A protein surface made of loops poses an awkward problem of recognition. The site considered here, on a 3D domain-containing protein from Candidatus Epulonipiscium sp., was rich in glycine and small polar residues, with scattered aliphatic side chains and a lysine. A binder had to bury the nonpolar patches while satisfying the polar groups between them.

Target sequence, possibly a single domain of the protein: MVSSQITGEKLIQEAQNKIIERGTKSKNEIDGYTYAKALNVKATGYTPYDPGCNGITATGTQAKKGVIAVDPNVIPLGTKVYIPGYGKAVAEDVGGAIKGNKIDLCYTSKAEAYGWGVRNVTVYILND

Starting nanobody (VHH): EVQLVESGGGLVQAGGSLRLSCVASGINIEDDTLAWYRQPPGNERDWVATILTKGTKYADSVKGRFTVSRDNAKNTLYLQMNSLEPEDTATYYCWDFDVKIWGQGTLVTVSS

Predicted starting complex, target first:
Amino acid sequence: MVSSQITGEKLIQEAQNKIIERGTKSKNEIDGYTYAKALNVKATGYTPYDPGCNGITATGTQAKKGVIAVDPNVIPLGTKVYIPGYGKAVAEDVGGAIKGNKIDLCYTSKAEAYGWGVRNVTVYILND
Amino acid sequence: EVQLVESGGGLVQAGGSLRLSCVASGINIEDDTLAWYRQPPGNERDWVATILTKGTKYADSVKGRFTVSRDNAKNTLYLQMNSLEPEDTATYYCWDFDVKIWGQGTLVTVSS
């Protein structure tokens, strides 16, 4: 171990950071968010302007980017989540084709929804 | 043919109660997510309440006064409306999120 007093303090801080990271490795964290659990799902995209849609979610909010449709038996409505590649979202909507480990990401245009396509993603259920 | 048919609307004085029914045919609504919406005269359709397989959600303006329920044996969604106010005047529609169909609506008029 090569240390002056300043180098020793830096190494101690790095070791403390490593210990905090190991201690917080059991504490679930992704991209600066803490999360309770993670789910692997198939994610598609939709718009509130699809045929038959009324633009209002199953919980009465406006359907817009940041809203996802879920199976409420898997992800309860009202649940706050983080989805890498989409962002923070709230489970506010449902659909007949959205059952099990499948979600639908709300976009405000068909170009965005089609650009998402179909992807397997991880949904991180956020704390608080 | 798949249909949702609302009934039970009418004229009622403020402070009164009504129970609306939405009878489904051609589908089984047992596991569906269903909702009530309303459209006040000259306004956009507003969300009222949603019933899930587990739990219910209500708009703030109706919470504590309205109760949504379902009877799977009768394939029917209900909206019990108590302590009605003139602002509750609207055509009430049921909606099935799973098959994306509307009922034709039932008019509720609440007089002062």

All structures and effects on binding described here were computed rather than measured, and may be mistaken. Residues are numbered sequentially along each chain, without an antibody numbering scheme.

In the starting model, the nanobody's framework supplied Tyr37, Trp47 and Trp102, which met the target between Asn54 and Gly60. Its CDR1 touched target Val94, CDR2 reached Ala58, Asn73 and Leu77, and CDR3 lay against Thr57, Ala58, Val94, Gly96 and Lys99. Each trial mutated the working design, the best obtained so far, and was judged against it.

Trial 1, Leu52→Phe + Phe97→Lys, was predicted to be strongly deleterious. Leu52 in CDR2 had rested on target Leu77, and Phe97 in CDR3 on target Thr57, Ala58 and Val94. The variant could not be placed reliably on the target. Putting a charge on that largely nonpolar patch may have been costly, but the two mutations were not separated.

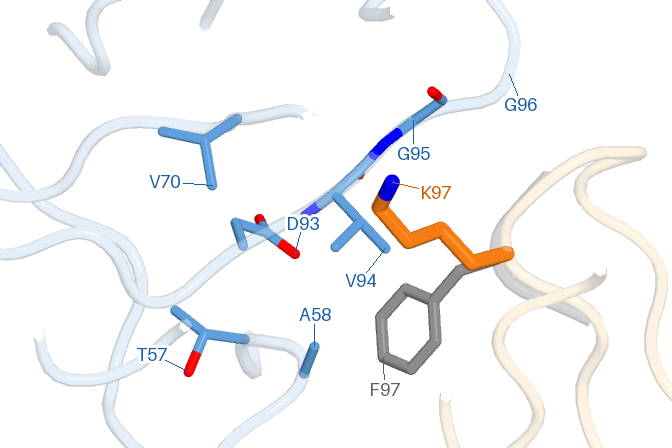
Phe97→Lys, overlaid on the earlier design's pose near target Thr57, Ala58 and Val94, with the old side chain gray, the new one orange and target residues blue. These views use one predicted model apiece and draw its polar contacts as dashes; some don't hold up in repeat predictions, and the text doesn't count them.

In trial 2, Thr33→Ile + Asp98→Tyr + Lys100→Trp was expected to reduce affinity sharply. Thr33 had touched target Val94, Asp98 had hydrogen-bonded to Gly96 through its backbone and paired with Lys99, and Lys100 had grazed Pro51 and Cys53. No credible complex emerged, possibly because of the added bulk.

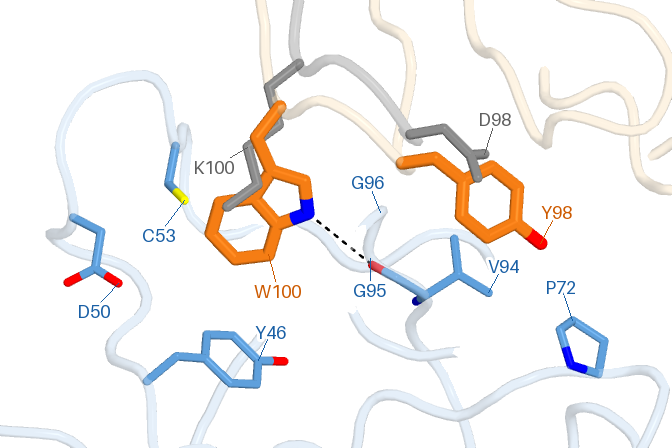
Asp98→Tyr and Lys100→Trp, with target Cys53, Val94 and Gly96.

With Asp98→Ser, in trial 3, the modelled interface improved. Yet serine gave up the salt bridge to target Lys99 and the backbone hydrogen bond to Gly96, which it now only brushed. The contacts did not explain the gain. Ser98 entered the working design.

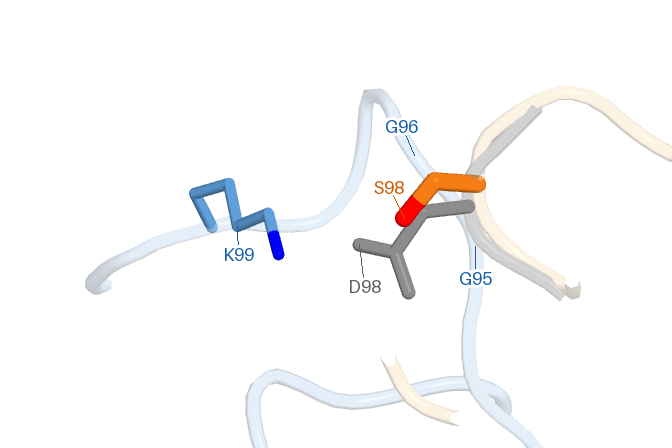
Asp98→Ser beside target Gly95, Gly96 and Lys99.

Trial 4 introduced Thr33→Gln, which was expected to enhance affinity. This CDR1 position lay against target Val94 both before and after, and the differences appeared elsewhere. Framework Tyr37 gained hydrogen bonds to the target backbone at Ile56 and Thr57, and Trp47 met Ala58, although Phe97 lost touch with Thr57. The longer side chain may have settled the nanobody in a way that suited its framework. Gln33 was kept.

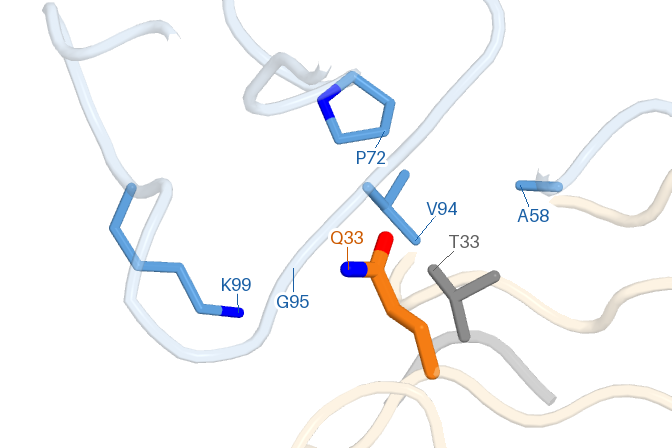
Thr33→Gln near target Ala58, Pro72 and Val94.

Ser98→Phe, in trial 5, made the modelled interface deteriorate severely. Serine had scarcely reached target Gly96, and with phenylalanine no dependable binding geometry was found. Together with the earlier tyrosine variant, this suggested that an aromatic ring fitted poorly beside the glycine loop.

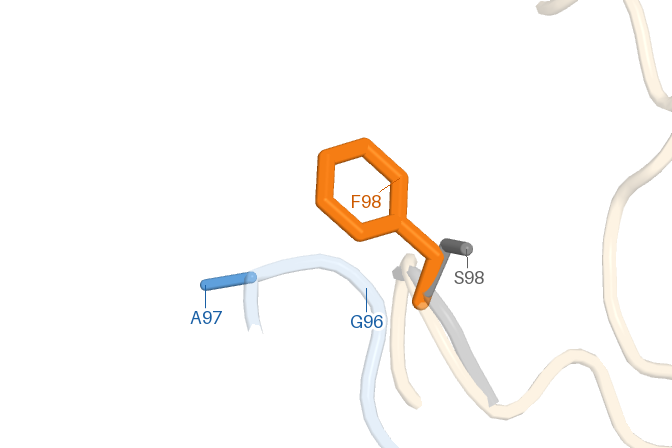
Ser98→Phe, overlaid on the earlier pose beside target Gly96 and Ala97.

Trial 6, Phe97→Met, was predicted to be highly deleterious. The ring had covered target Ala58 and Val94, whereas the methionine variant had no convincing placement. Methionine is nonpolar but flexible, so hydrophobicity alone seemed insufficient here.

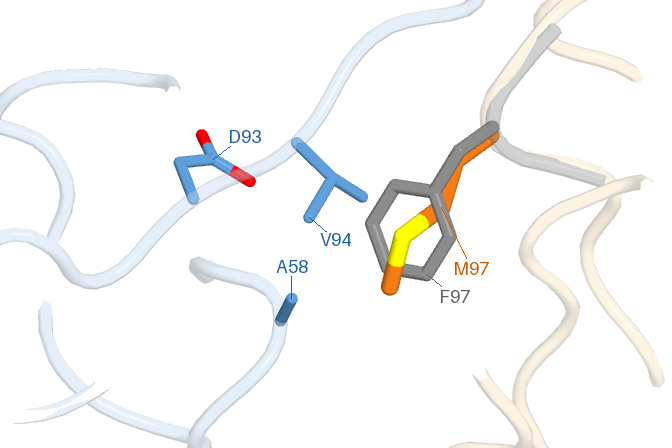
Phe97→Met, overlaid on the earlier pose near target Ala58, Asp93 and Val94.

In trial 7, Lys57→Leu + Lys100→His was predicted to be beneficial. In CDR2, Lys57 had grazed target Leu77, and leucine lightly touched Ala58 and Thr59 as well. His100 lay on target Gly52, as the lysine by then did, and Phe97 gained a backbone hydrogen bond with Gly96. Leucine plausibly suited its aliphatic neighbour better than a charged residue, though neither mutation could be credited alone. Both were carried forward.

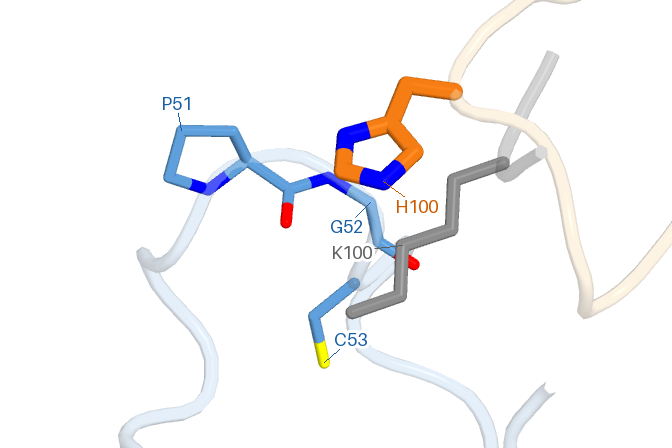
Lys100→His beside target Pro51, Gly52 and Cys53.

The modelled interface improved in trial 8, with Thr53→Glu + Ser98→Asp + His100→Ser. Glu53 preserved threonine's hydrogen bond to target Asn73, and Ser100 stayed against Gly52. The restored Asp98 lay on target Gly96 and recovered the salt bridge to Lys99. Since removing this aspartate had helped earlier, either its value depended on context or the accompanying mutations supplied the gain. All three joined the working design.

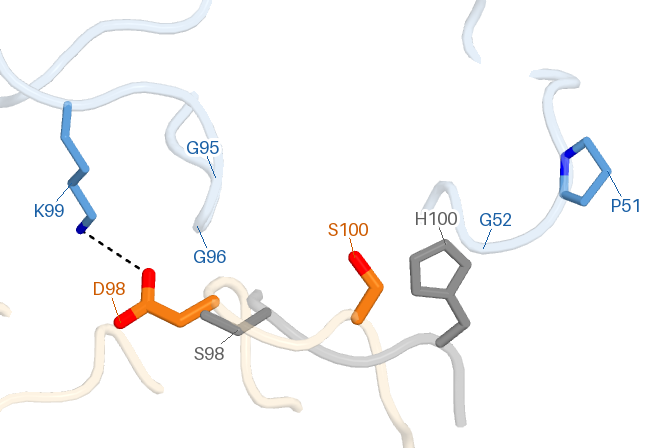
His100→Ser and Ser98→Asp, with target Gly52, Gly96 and Lys99.

Trial 9, Lys54→Tyr, was expected to reduce affinity. This CDR2 lysine had been only marginally in contact with target Asn73, whereas tyrosine lay against Pro72. Aromatic rings often pair well with proline, so the new contact did not account for the loss.

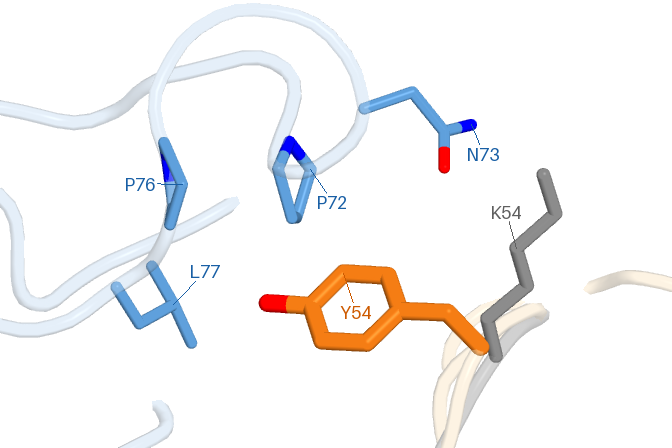
Lys54→Tyr near target Pro72, Asn73 and Leu77.

For Leu52→Ile + Phe97→Pro, in trial 10, the predicted effect was strongly deleterious. Leu52 had been seated on target Pro72 and Leu77, and Phe97 once more on Thr57, Ala58 and Val94. The variant's position on the target was uncertain. Proline removes the aromatic ring and constrains the backbone, a likely cause, although isoleucine's branching may have contributed.

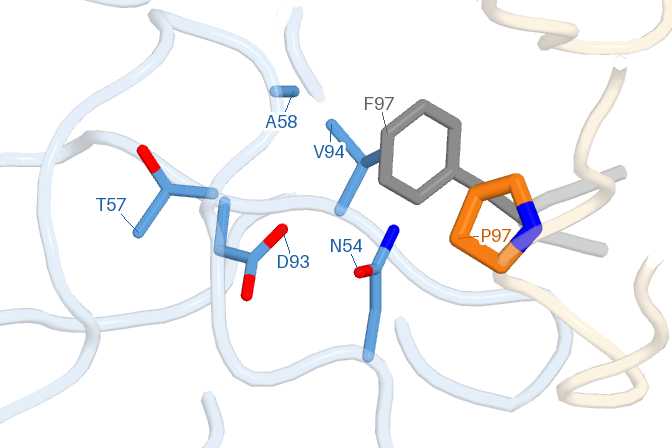
Phe97→Pro, overlaid on the earlier pose near target Thr57, Ala58 and Val94.

Trial 11 combined Gln33→Thr + Phe97→Arg, and the modelled interface deteriorated greatly. Both original residues had touched target Val94, and no reliable complex formed in the model without them. Threonine had been accommodated in the starting design, making arginine on the nonpolar patch the likelier cause.

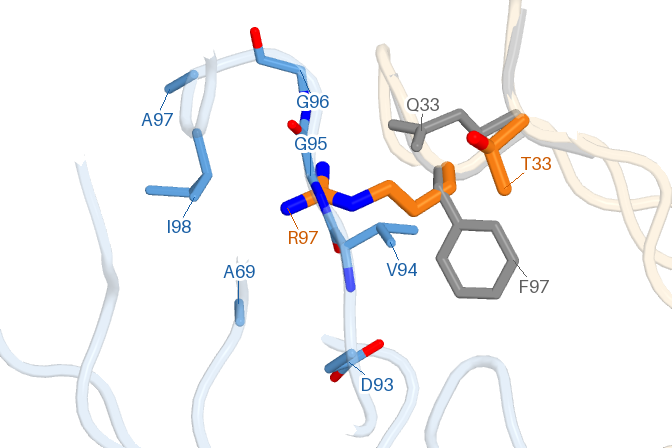
Phe97→Arg and Gln33→Thr, overlaid on the earlier pose near target Asp93, Val94 and Gly96.

Phe97→Trp, in trial 12, was expected to reduce affinity substantially. Tryptophan nevertheless covered the same target residues, Thr57, Ala58 and Val94, and made a backbone hydrogen bond with Gly96. These contacts offered no explanation, though the larger ring may have fitted less comfortably.

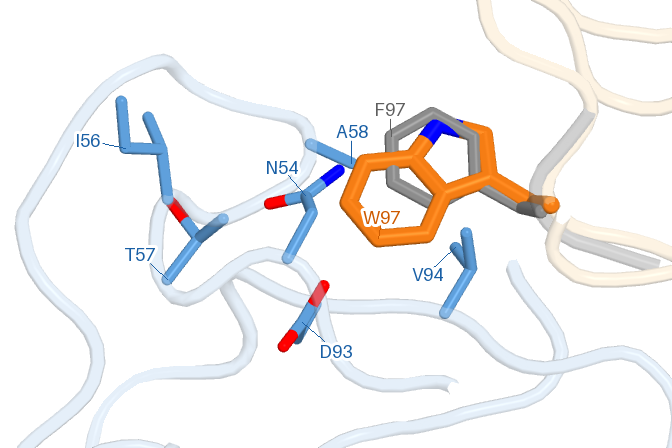
Phe97→Trp among target Thr57, Ala58 and Val94.

In trial 13, Asp98→Asn + Ser100→Gln was predicted to be deleterious. Asparagine remained on target Gly96 but, being uncharged, lost the salt bridge to Lys99. Glutamine only skimmed Gly52 and Cys53, where serine had sat firmly against Gly52. Either loss could have mattered.

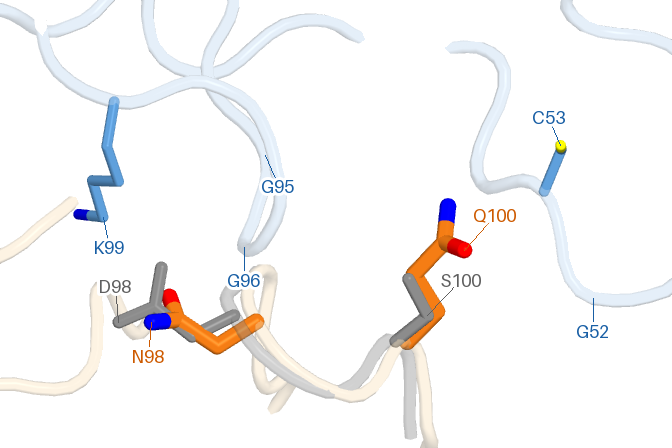
Asp98→Asn and Ser100→Gln, with target Gly52, Cys53, Gly96 and Lys99.

With Phe97→Leu, in trial 14, the modelled interface deteriorated markedly. Leucine held target Val94 but no longer covered Thr57 or Ala58, and framework Tyr37 and Trp102 lost their hold on Asn54. New contacts, from binder Arg45 to Ile56 and from the Asp98 backbone to Gly96, did not compensate. The smaller side chain apparently let the wider interface shift.

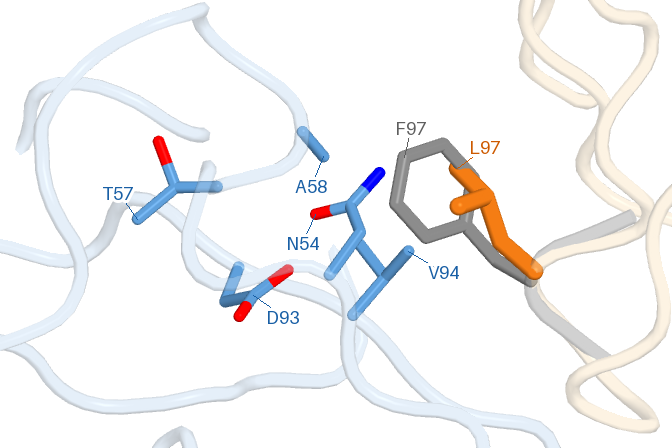
Phe97→Leu near target Asn54, Thr57, Ala58 and Val94.

Trial 15, Glu53→Thr + Trp95→Tyr + Phe97→Leu, was expected to reduce affinity steeply. Thr53 kept the hydrogen bond to target Asn73. Tyr95 lay on Asn54, as tryptophan had, and hydrogen-bonded to the Gly52 backbone, while Asp98 gained a backbone bond to Gly96. However, Leu97 reached Ala58 and Val94 without Thr57, and Trp47 left Ala58. The added polar contacts evidently could not rescue the leucine variant.

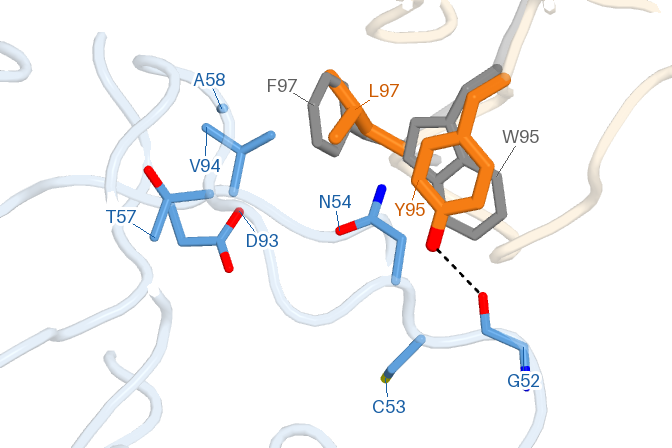
Phe97→Leu and Trp95→Tyr, with target Gly52, Asn54, Ala58 and Val94.

In trial 16, Phe97→Tyr was predicted to be strongly deleterious. Tyrosine retained target Ala58 and Val94 but lost Thr57. A hydroxyl is costly to bury without a partner, and may have displaced the ring from a space closely matched to phenylalanine.

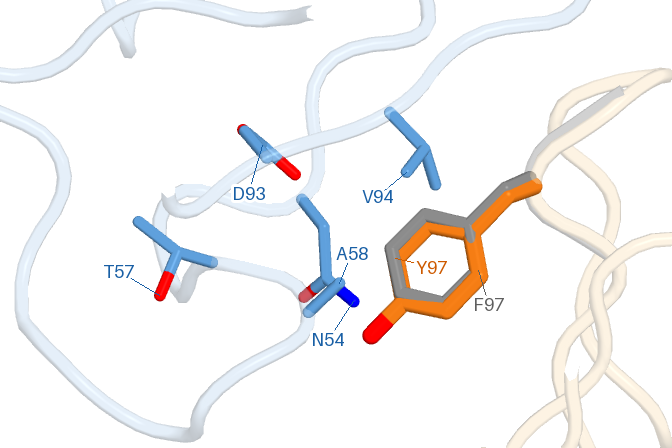
Phe97→Tyr near target Thr57, Ala58, Asp93 and Val94.

Glu53→Arg, in trial 17, was predicted to be roughly neutral. The hydrogen bond to target Asn73 disappeared, arginine brought positive charge close to Lys99, and Asp98 lost its salt bridge to that lysine. Such changes would ordinarily be unfavourable, so these exposed polar interactions perhaps contributed little. The working design kept Glu53.

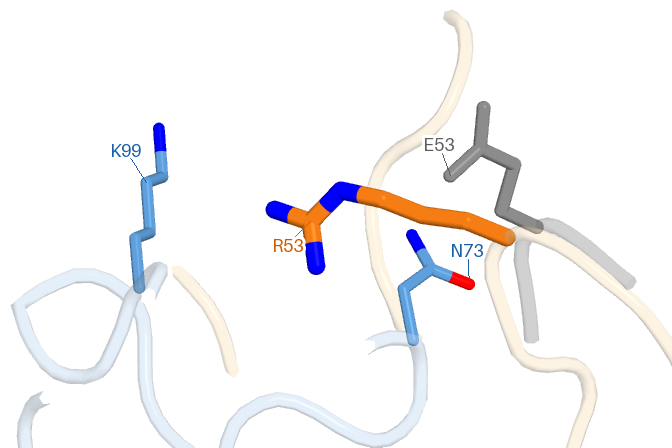
Glu53→Arg near target Asn73 and Lys99.

With Thr50→Ile, in trial 18, the modelled interface deteriorated drastically. Thr50 in CDR2 had both nestled against target Ala58 and hydrogen-bonded to its backbone, and the isoleucine variant found no trustworthy placement. Isoleucine is similarly branched but larger and lacks the hydroxyl, so crowding or an unsatisfied backbone group could have been responsible.

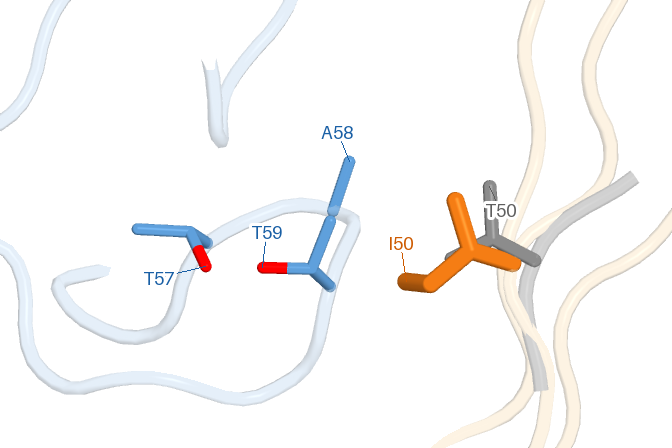
Thr50→Ile, overlaid on the earlier pose near target Thr57, Ala58 and Thr59.

The best design overall was the one from trial 8, which differed from the start by Thr33→Gln + Thr53→Glu + Lys57→Leu + Lys100→Ser. Its interface was modelled with confidence, and its predicted binding was far better than that of the starting nanobody.

Final sequence: EVQLVESGGGLVQAGGSLRLSCVASGINIEDDQLAWYRQPPGNERDWVATILEKGTLYADSVKGRFTVSRDNAKNTLYLQMNSLEPEDTATYYCWDFDVSIWGQGTLVTVSS

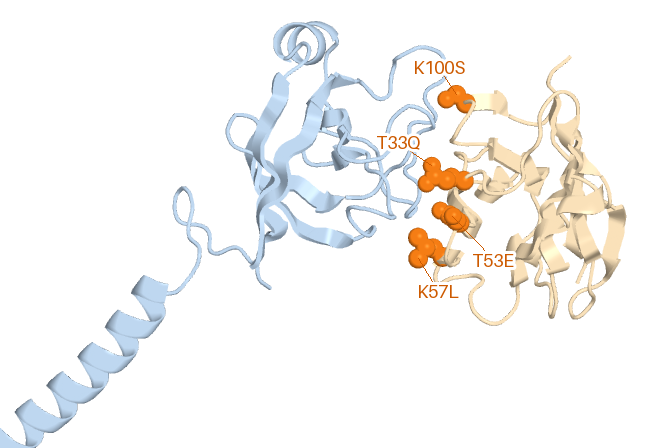
The final complex, with the target pale blue, the binder pale orange and side chains that differ from the start as orange spheres.

The predictions favoured, above all, phenylalanine at binder position 97, lying across target Thr57, Ala58 and Val94. Every replacement tried, even tyrosine, tryptophan, leucine or methionine alone, fared far worse. They also favoured the small hydroxyl-bearing Thr50 against the Ala58 backbone, and Gln33 over threonine beside Val94. Around this centre, the binder's aromatic Tyr37, Trp47, Trp95 and Trp102 covered the target loop from Asn54 to Gly60, while Leu52 and Leu57 met target Leu77, although none of these was tested singly.

At the edge, the predictions favoured compact residues, aspartate or serine at binder position 98 and serine at 100. Position 53 tolerated either charge, and the salt bridge to target Lys99 appeared dispensable. The changes to avoid were any substitution of Phe97, isoleucine at 50, an aromatic ring at 98 and tyrosine at 54.